Designing a nanobody against an endospore appendage protein

The target is an endospore appendages core domain-containing protein from the Bacillaceae, and the sequence used may be just one domain of it.

Target sequence: MCGVYSDSGSACCPQAQIVQEEICGNINELLVAETLWEAPAGSYVSATFQVFNSASSAGSIVTAGDVVLTALPGNTVSESVNNPTLFTVTTLAGITGTYCITLYKRVLA

Starting nanobody (VHH) sequence: EVQLVESGGGLVQAGESLRLSCAASGSSGGIEEGGWYRQPPGKQREGVAAIVSSGETSYAESVKGRFAISKANAKNTVYLQMNSLRPEDTAVYYCKVQISTRSYWGQGTQVTVSS

Co-folded model of the target and the binder:
């Protein structure tokens, strides 16, 4: 195992490992630009943002921040971005939904 | 610094109308998404209305058909038209907007509806 101060290329030590983190939660109705997740720039290499809107919902779930998605009732929408920092939602009345954020960050082995 | 200026609140009689305004200043961008919350006396803050960047609107069931939200992008302002007001609409009303990937709260404006 190379130490934390190794700055040589792959010849000296293994490439940095990519660690996956997952954050999921419920989305309540009638939220205005509600921040579900944020991080300082450079904290994560990439993320996949996913929103599920229940088929019983009366309206859409709209995201903002690094991704702009619109989930109609009964649909799941997702998008992946590099260097994520912010994920917000605006929900319409009468909705039930969930979100999941899959985050990837580089750690030194 | 972005500042929100809320106006239009006050004391009215049941059945009357008020129009709340929430104007953003000090921003380089326009309002992307916006809405209104209210906090009735002794109760938790609750969402009232929302408008998304596409112009689609939504309302809490208790105000549907009586309230109308709109935004004027050229004025960087969100409006809440409140018709057929009832005493239960008495609350502090707060606007919340998203501009350039950040959200901002207004300071709140009191709406009081007497019977």

The site combines strand residues E34, T35, V62, A64, L86, T88 and T90 with loop residues L30 to A33, A58 to S60, G65, V68 and T91 to A93. Numbering runs sequentially along each chain and follows no antibody scheme. All structures and binding changes here come from computer prediction, and none is measured. Each mutant is compared with the parent, meaning the best design so far, which at first is the starting nanobody.

What happens when the binder's CDR1 takes the substitution G35V? A large loss is predicted. G35 only grazes the target's V32, and with valine the model finds no convincing way to dock the nanobody. Glycine probably leaves space, or allows a backbone shape, that a branched side chain cannot. The parent is kept.

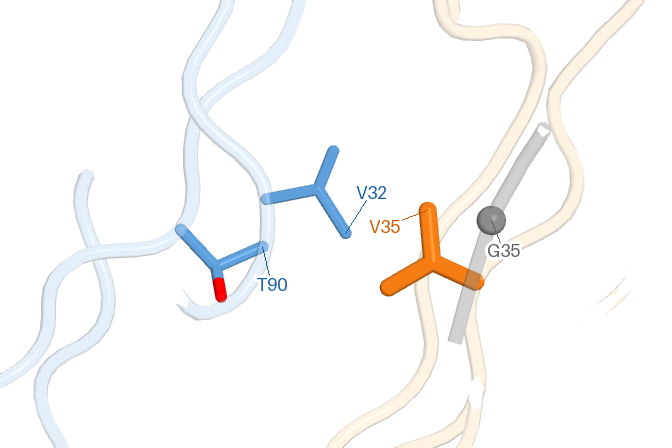
G35V near target V32 and T90, with the old side chain gray, the new one orange and target residues blue. Here and below, any dashes link polar atoms that lie close in one sampled model; the text follows the consensus of the predictions, so the two can differ.

How does S58R/Y59K, in CDR2, compare? It is expected to be a much weaker binder. The parent's S58 rests against target L92 and hydrogen-bonds to the backbone of A93, while Y59 brushes target L30 and A93. The mutant has no reliable placement. Long, positively charged side chains may suit this nonpolar patch poorly, though either substitution could be responsible.

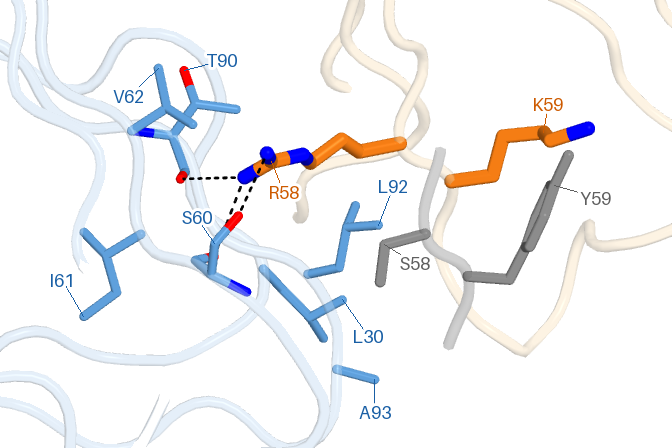
S58R/Y59K with target L30, S60, V62, L92 and A93 among the residues drawn.

Does S58F change the picture? It is predicted to be deleterious, and its binding mode is uncertain. Phenylalanine might seem a natural partner for target L92, but it lacks the hydroxyl with which serine can hydrogen-bond and needs far more room. Crowding is a plausible cause, and the starting design remains the parent.

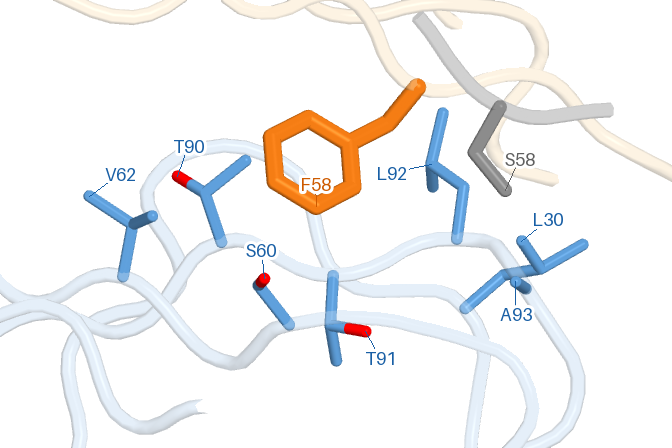
S58F beside the target's L30 and T90 to A93.

What does K96F/Q98Y do in CDR3? It is far inferior by the score. The binder's K96 lies against target V32, hydrogen-bonds to its backbone and forms a salt bridge with E34. Q98 packs against target A33 and hydrogen-bonds to T88. With aromatic rings at both positions, no trustworthy complex emerges, perhaps because they add bulk while disrupting these polar links.

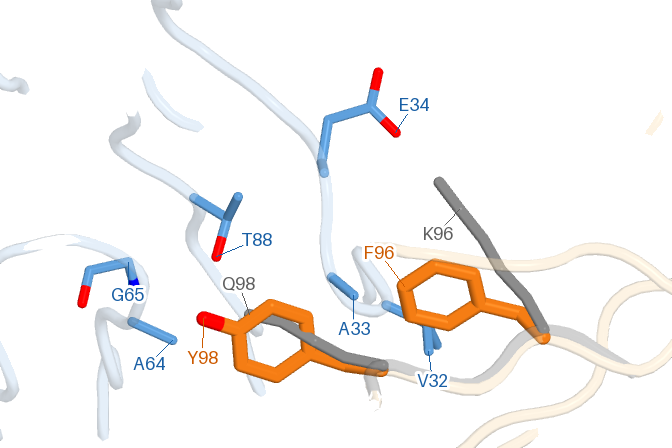
K96F/Q98Y laid onto the parent's pose, near target V32 to E34 and T88.

And G35T/K96P? This pair is expected to reduce affinity sharply, and the docking is again unresolved. Threonine puts a branched side chain where glycine skims target V32. Proline can neither donate a hydrogen bond to the V32 backbone nor pair with E34, and it may distort the binder's strand. Their effects cannot be separated.

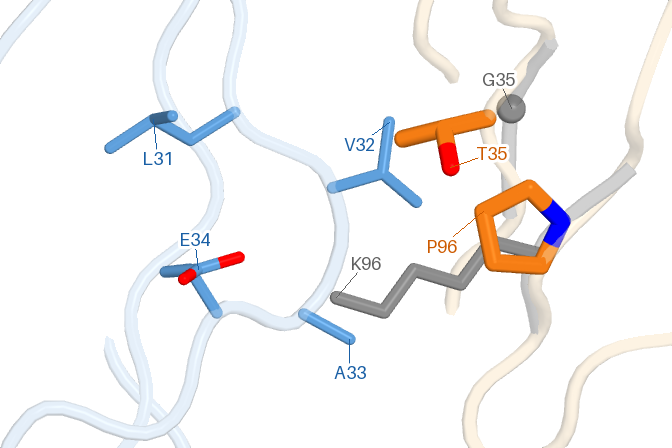
G35T/K96P superimposed on the parent's pose, with target L31 to E34.

How does S58R/K96E fare? The prediction is a heavy loss, with no dependable structure. Glutamate reverses the charge that pairs with target E34, so attraction could become repulsion. Arginine also replaces the small serine beside target L92 and A93, which may be enough to cause trouble by itself.

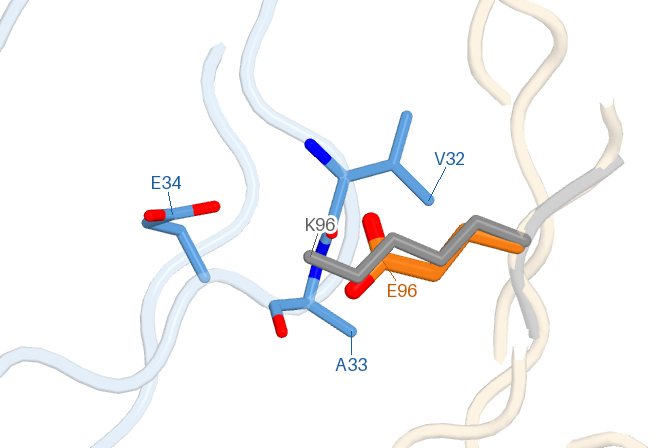
K96E placed on the parent's pose, facing target V32, A33 and E34.

What of the two hydrophobic substitutions G35M/K96L? They are predicted to be strongly deleterious. Both could in principle pack against target V32, yet the mutant settles into no credible pose. Methionine may overfill the space at glycine, and leucine cannot make lysine's hydrogen bond or salt bridge. The parent is unchanged.

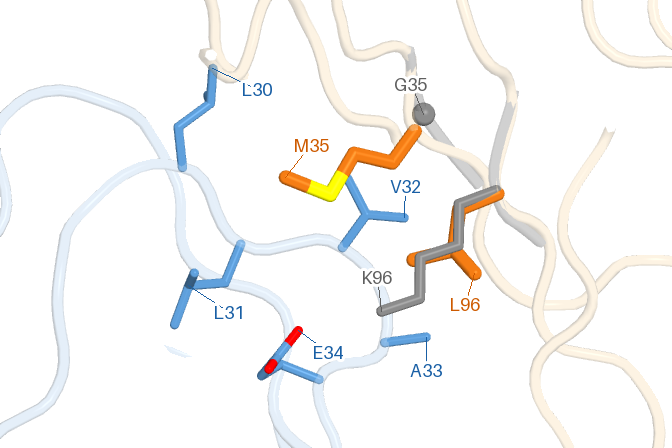
G35M/K96L overlaid on the parent's pose, alongside target L30 to E34.

What follows from V52L/T101N? A gain is predicted, and this mutant becomes the parent. In CDR2, V52 packs against target T90, whereas the longer leucine reaches V62 as well. In CDR3, T101 makes only glancing contact with target G65 and L86, while asparagine settles against G65. Both changes appear to tighten the fit, so neither can take sole credit.

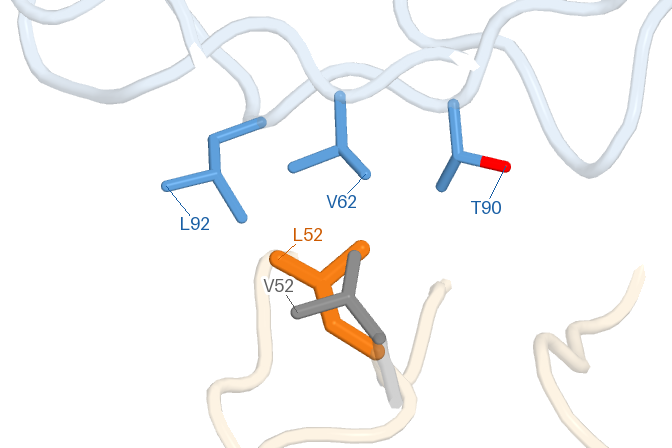
V52L with target V62, T90 and L92.

On this new parent, what is the effect of S58G? It is expected to enhance affinity and is carried forward. Here S58 hydrogen-bonds to the backbone of target T91 and packs against L92, while glycine merely skims L30, L92 and A93. Those thinner contacts do not explain the gain. Removing the side chain may let CDR2 sit more comfortably against the target, which would also fit the losses with phenylalanine and arginine.

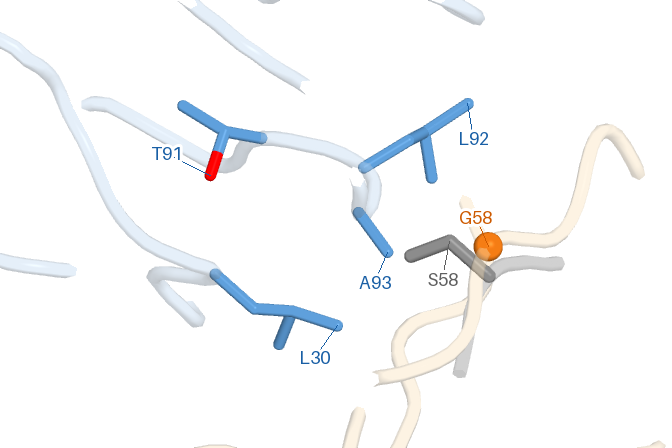
S58G next to target L30, T91, L92 and A93.

Where does K96N/N101M stand? It is much inferior by the score and cannot be docked with confidence. The parent's K96 hydrogen-bonds to the backbones of target V32 and A33 and pairs with E34. Asparagine is polar, but is uncharged and probably too short to do the same. Methionine simultaneously replaces the asparagine resting on target G65, so the cause remains ambiguous.

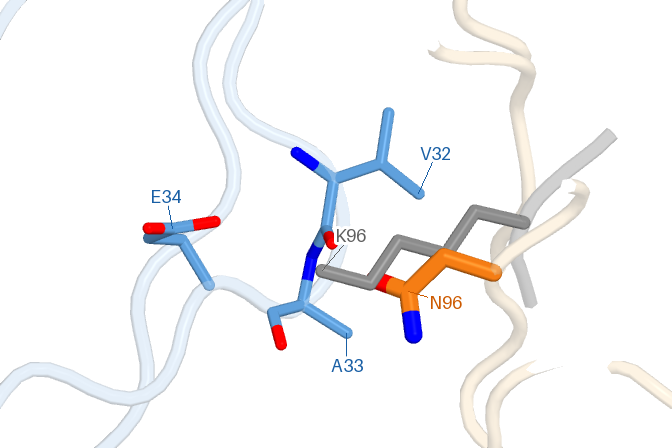
K96N opposite target V32, A33 and E34.

What comes of E56H/Q98V? It is expected to be a weaker binder. In CDR2, E56 packs against target L92, which histidine only grazes. Q98 lightly touches target A33, A64 and T88 in this parent, and valine retains just A33. Elsewhere, the binder's E33 trades packing on target T90 for a hydrogen bond, and framework residues Y37 and R45 gain a hydrogen bond and a salt bridge, respectively, with target E34. K96, however, loses its hydrogen bond to the V32 backbone. The new polar links apparently do not make up for what is lost.

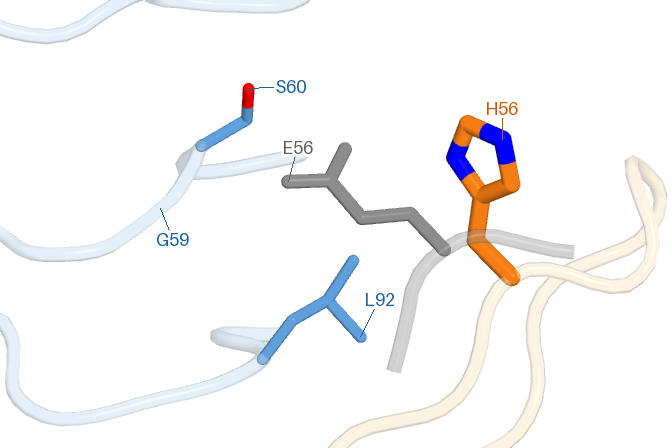
E56H near target G59, S60 and L92.

How does the binder respond to S103P in CDR3? A large gain is predicted, making this the new parent. Serine only brushes target A33 and T35, whereas the proline ring packs against A33 and T88. The binder's Q98 now packs against target A33 and A64, and Y37 gains a hydrogen bond to E34. Proline probably helps both by supplying a compact nonpolar surface and by steadying the loop, which would explain the closer fit of its neighbors.

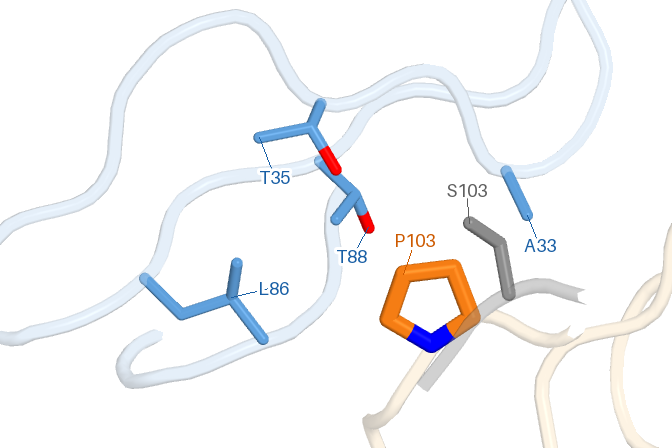
S103P with target A33, T35, L86 and T88.

What is the result of E33S in CDR1? It is predicted to be deleterious. The binder's E33 lies across target V62 and T90, while serine hardly reaches T90, and K96 also loses its hydrogen bond to the target's V32 backbone. Glutamate seems useful here for its length, since the carbon portion of a charged side chain can pack too. E33 stays.

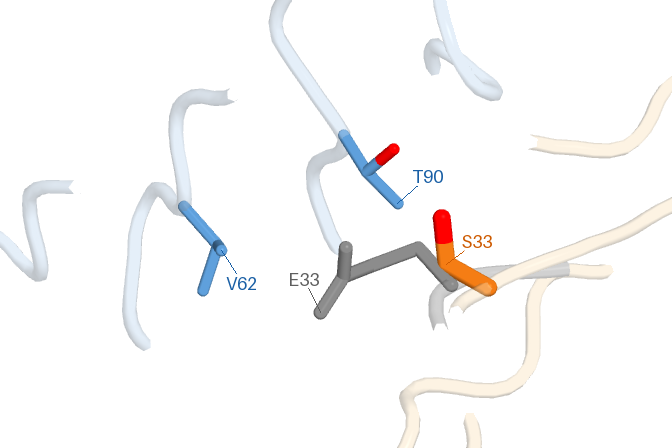
The binder's E33S beside target V62 and T90.

How about G35S/G58D? Affinity is expected to fall steeply, and no clear binding mode is found. One glycine sits close to target V32, the other to L30, L92 and A93. Even serine may be too large at the first, and aspartate brings both bulk and charge to the nonpolar surroundings of the second. Either could account for the loss.

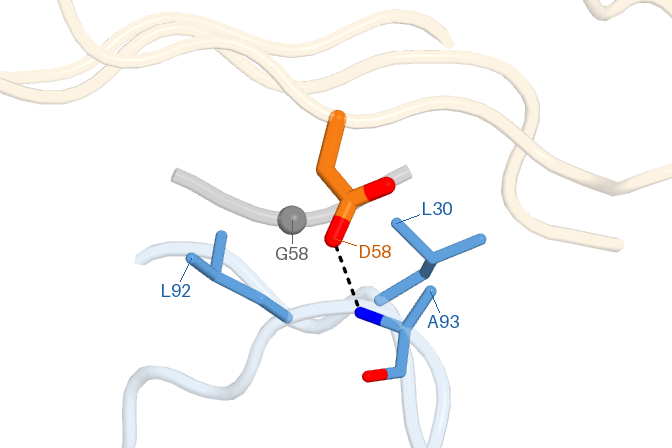
G58D near target L30, L92 and A93.

Does R102Y, in CDR3, make a difference? It is predicted to be neutral. Arginine has only slight contact with target L86, and tyrosine packs against it, a chemically reasonable pairing of ring and leucine. The closer contact brings no evident benefit, perhaps because it lies at the edge of the site. The parent keeps R102.

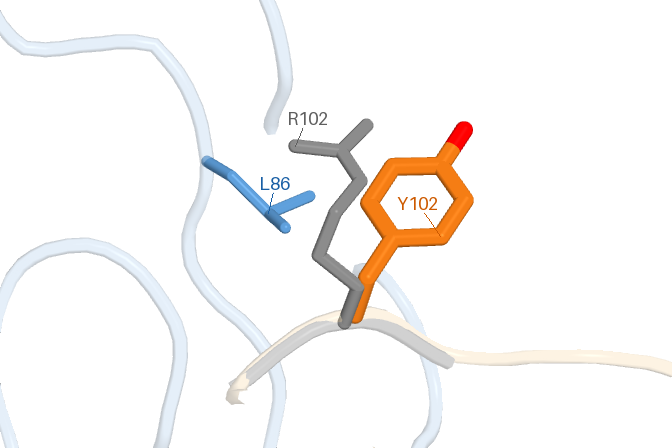
R102Y alongside target L86.

What does G58W bring? The mutant is expected to be a far weaker binder. Tryptophan does pack against target L30, L92 and A93, which glycine only skims. But the binder's A50 loses its packing on target L30, L52 loses V62, and Y37 loses its hydrogen bond to E34. The large ring seems to act as a wedge, making its own contacts while pushing other parts of the interface apart.

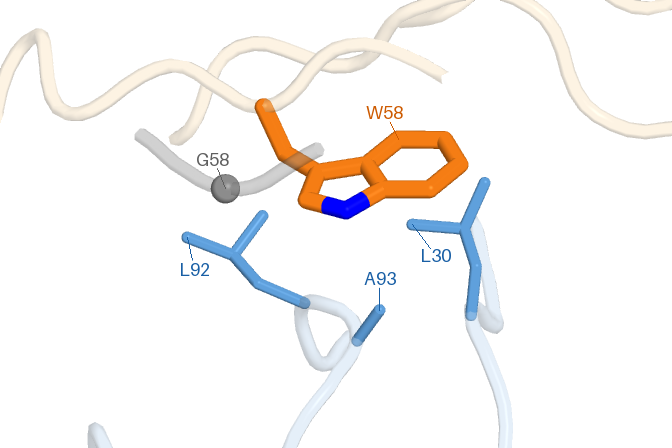
G58W with target L30, L92 and A93.

How does A50G/V97A compare with the parent? The two are about level by the score, and the parent is retained. In CDR2, A50 packs against target L30, while glycine makes light contact with L30, V32 and L92. In CDR3, valine and alanine at position 97 both just graze target A33. Neither side chain appears critical, although opposing effects could be canceling.

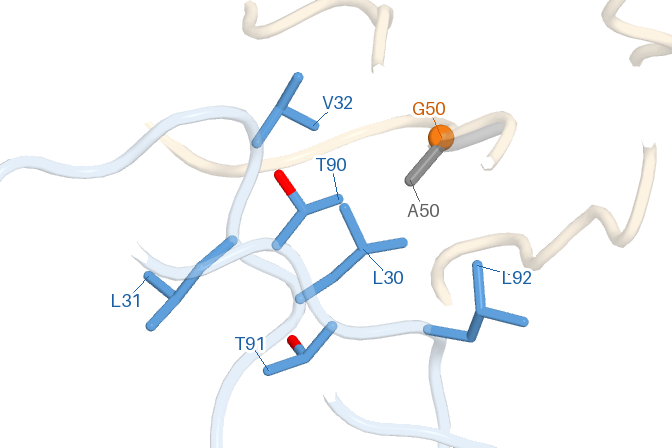
A50G near target L30 to V32 and T90 to L92.

The best design overall is the parent carrying V52L/S58G/T101N/S103P. It is predicted to bind far more strongly than the starting nanobody, and its interface is modelled with confidence.

Final sequence: EVQLVESGGGLVQAGESLRLSCAASGSSGGIEEGGWYRQPPGKQREGVAAILSSGETGYAESVKGRFAISKANAKNTVYLQMNSLRPEDTAVYYCKVQISNRPYWGQGTQVTVSS

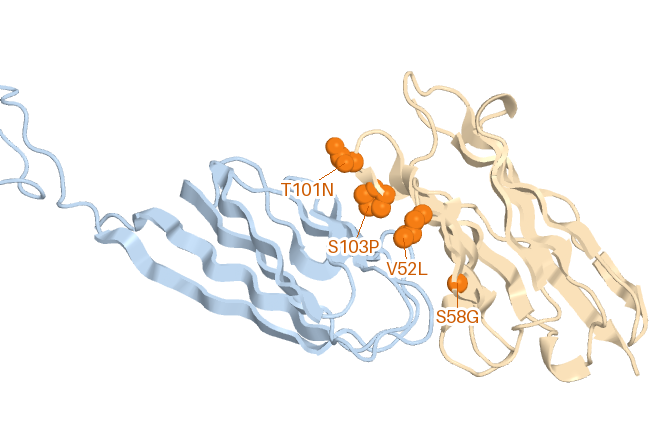
The final complex, with the target pale blue, the binder pale orange and the side chains that differ from the start as orange spheres.

The predictions favor a binder that grips the target's V32 to E34 stretch with both packing and hydrogen bonds. In the final model, the binder's Y37 packs against V32 and hydrogen-bonds to its backbone and to E34, while K96 packs against V32 and A33 and bonds to both backbones. A long hydrogen-bond donor seems best at 96, since every mutant replacing the lysine shows a large predicted loss, though each also carries another substitution.

Around this center, the predictions favor side chains that fit closely. The binder's E33 and L52 have the length to cover target V62 and T90, with L52 and E56 resting on L92. A compact proline at 103 suits target A33 and T88, Q98 packs against A33 and A64 and hydrogen-bonds to T88, and N101 lies against G65 with a backbone-to-backbone hydrogen bond. Glycine is preferred at binder positions 35 and 58. The changes to avoid are adding bulk at those two positions, shortening E33 and giving up K96, and a new contact is worth little if it displaces those already holding the interface together.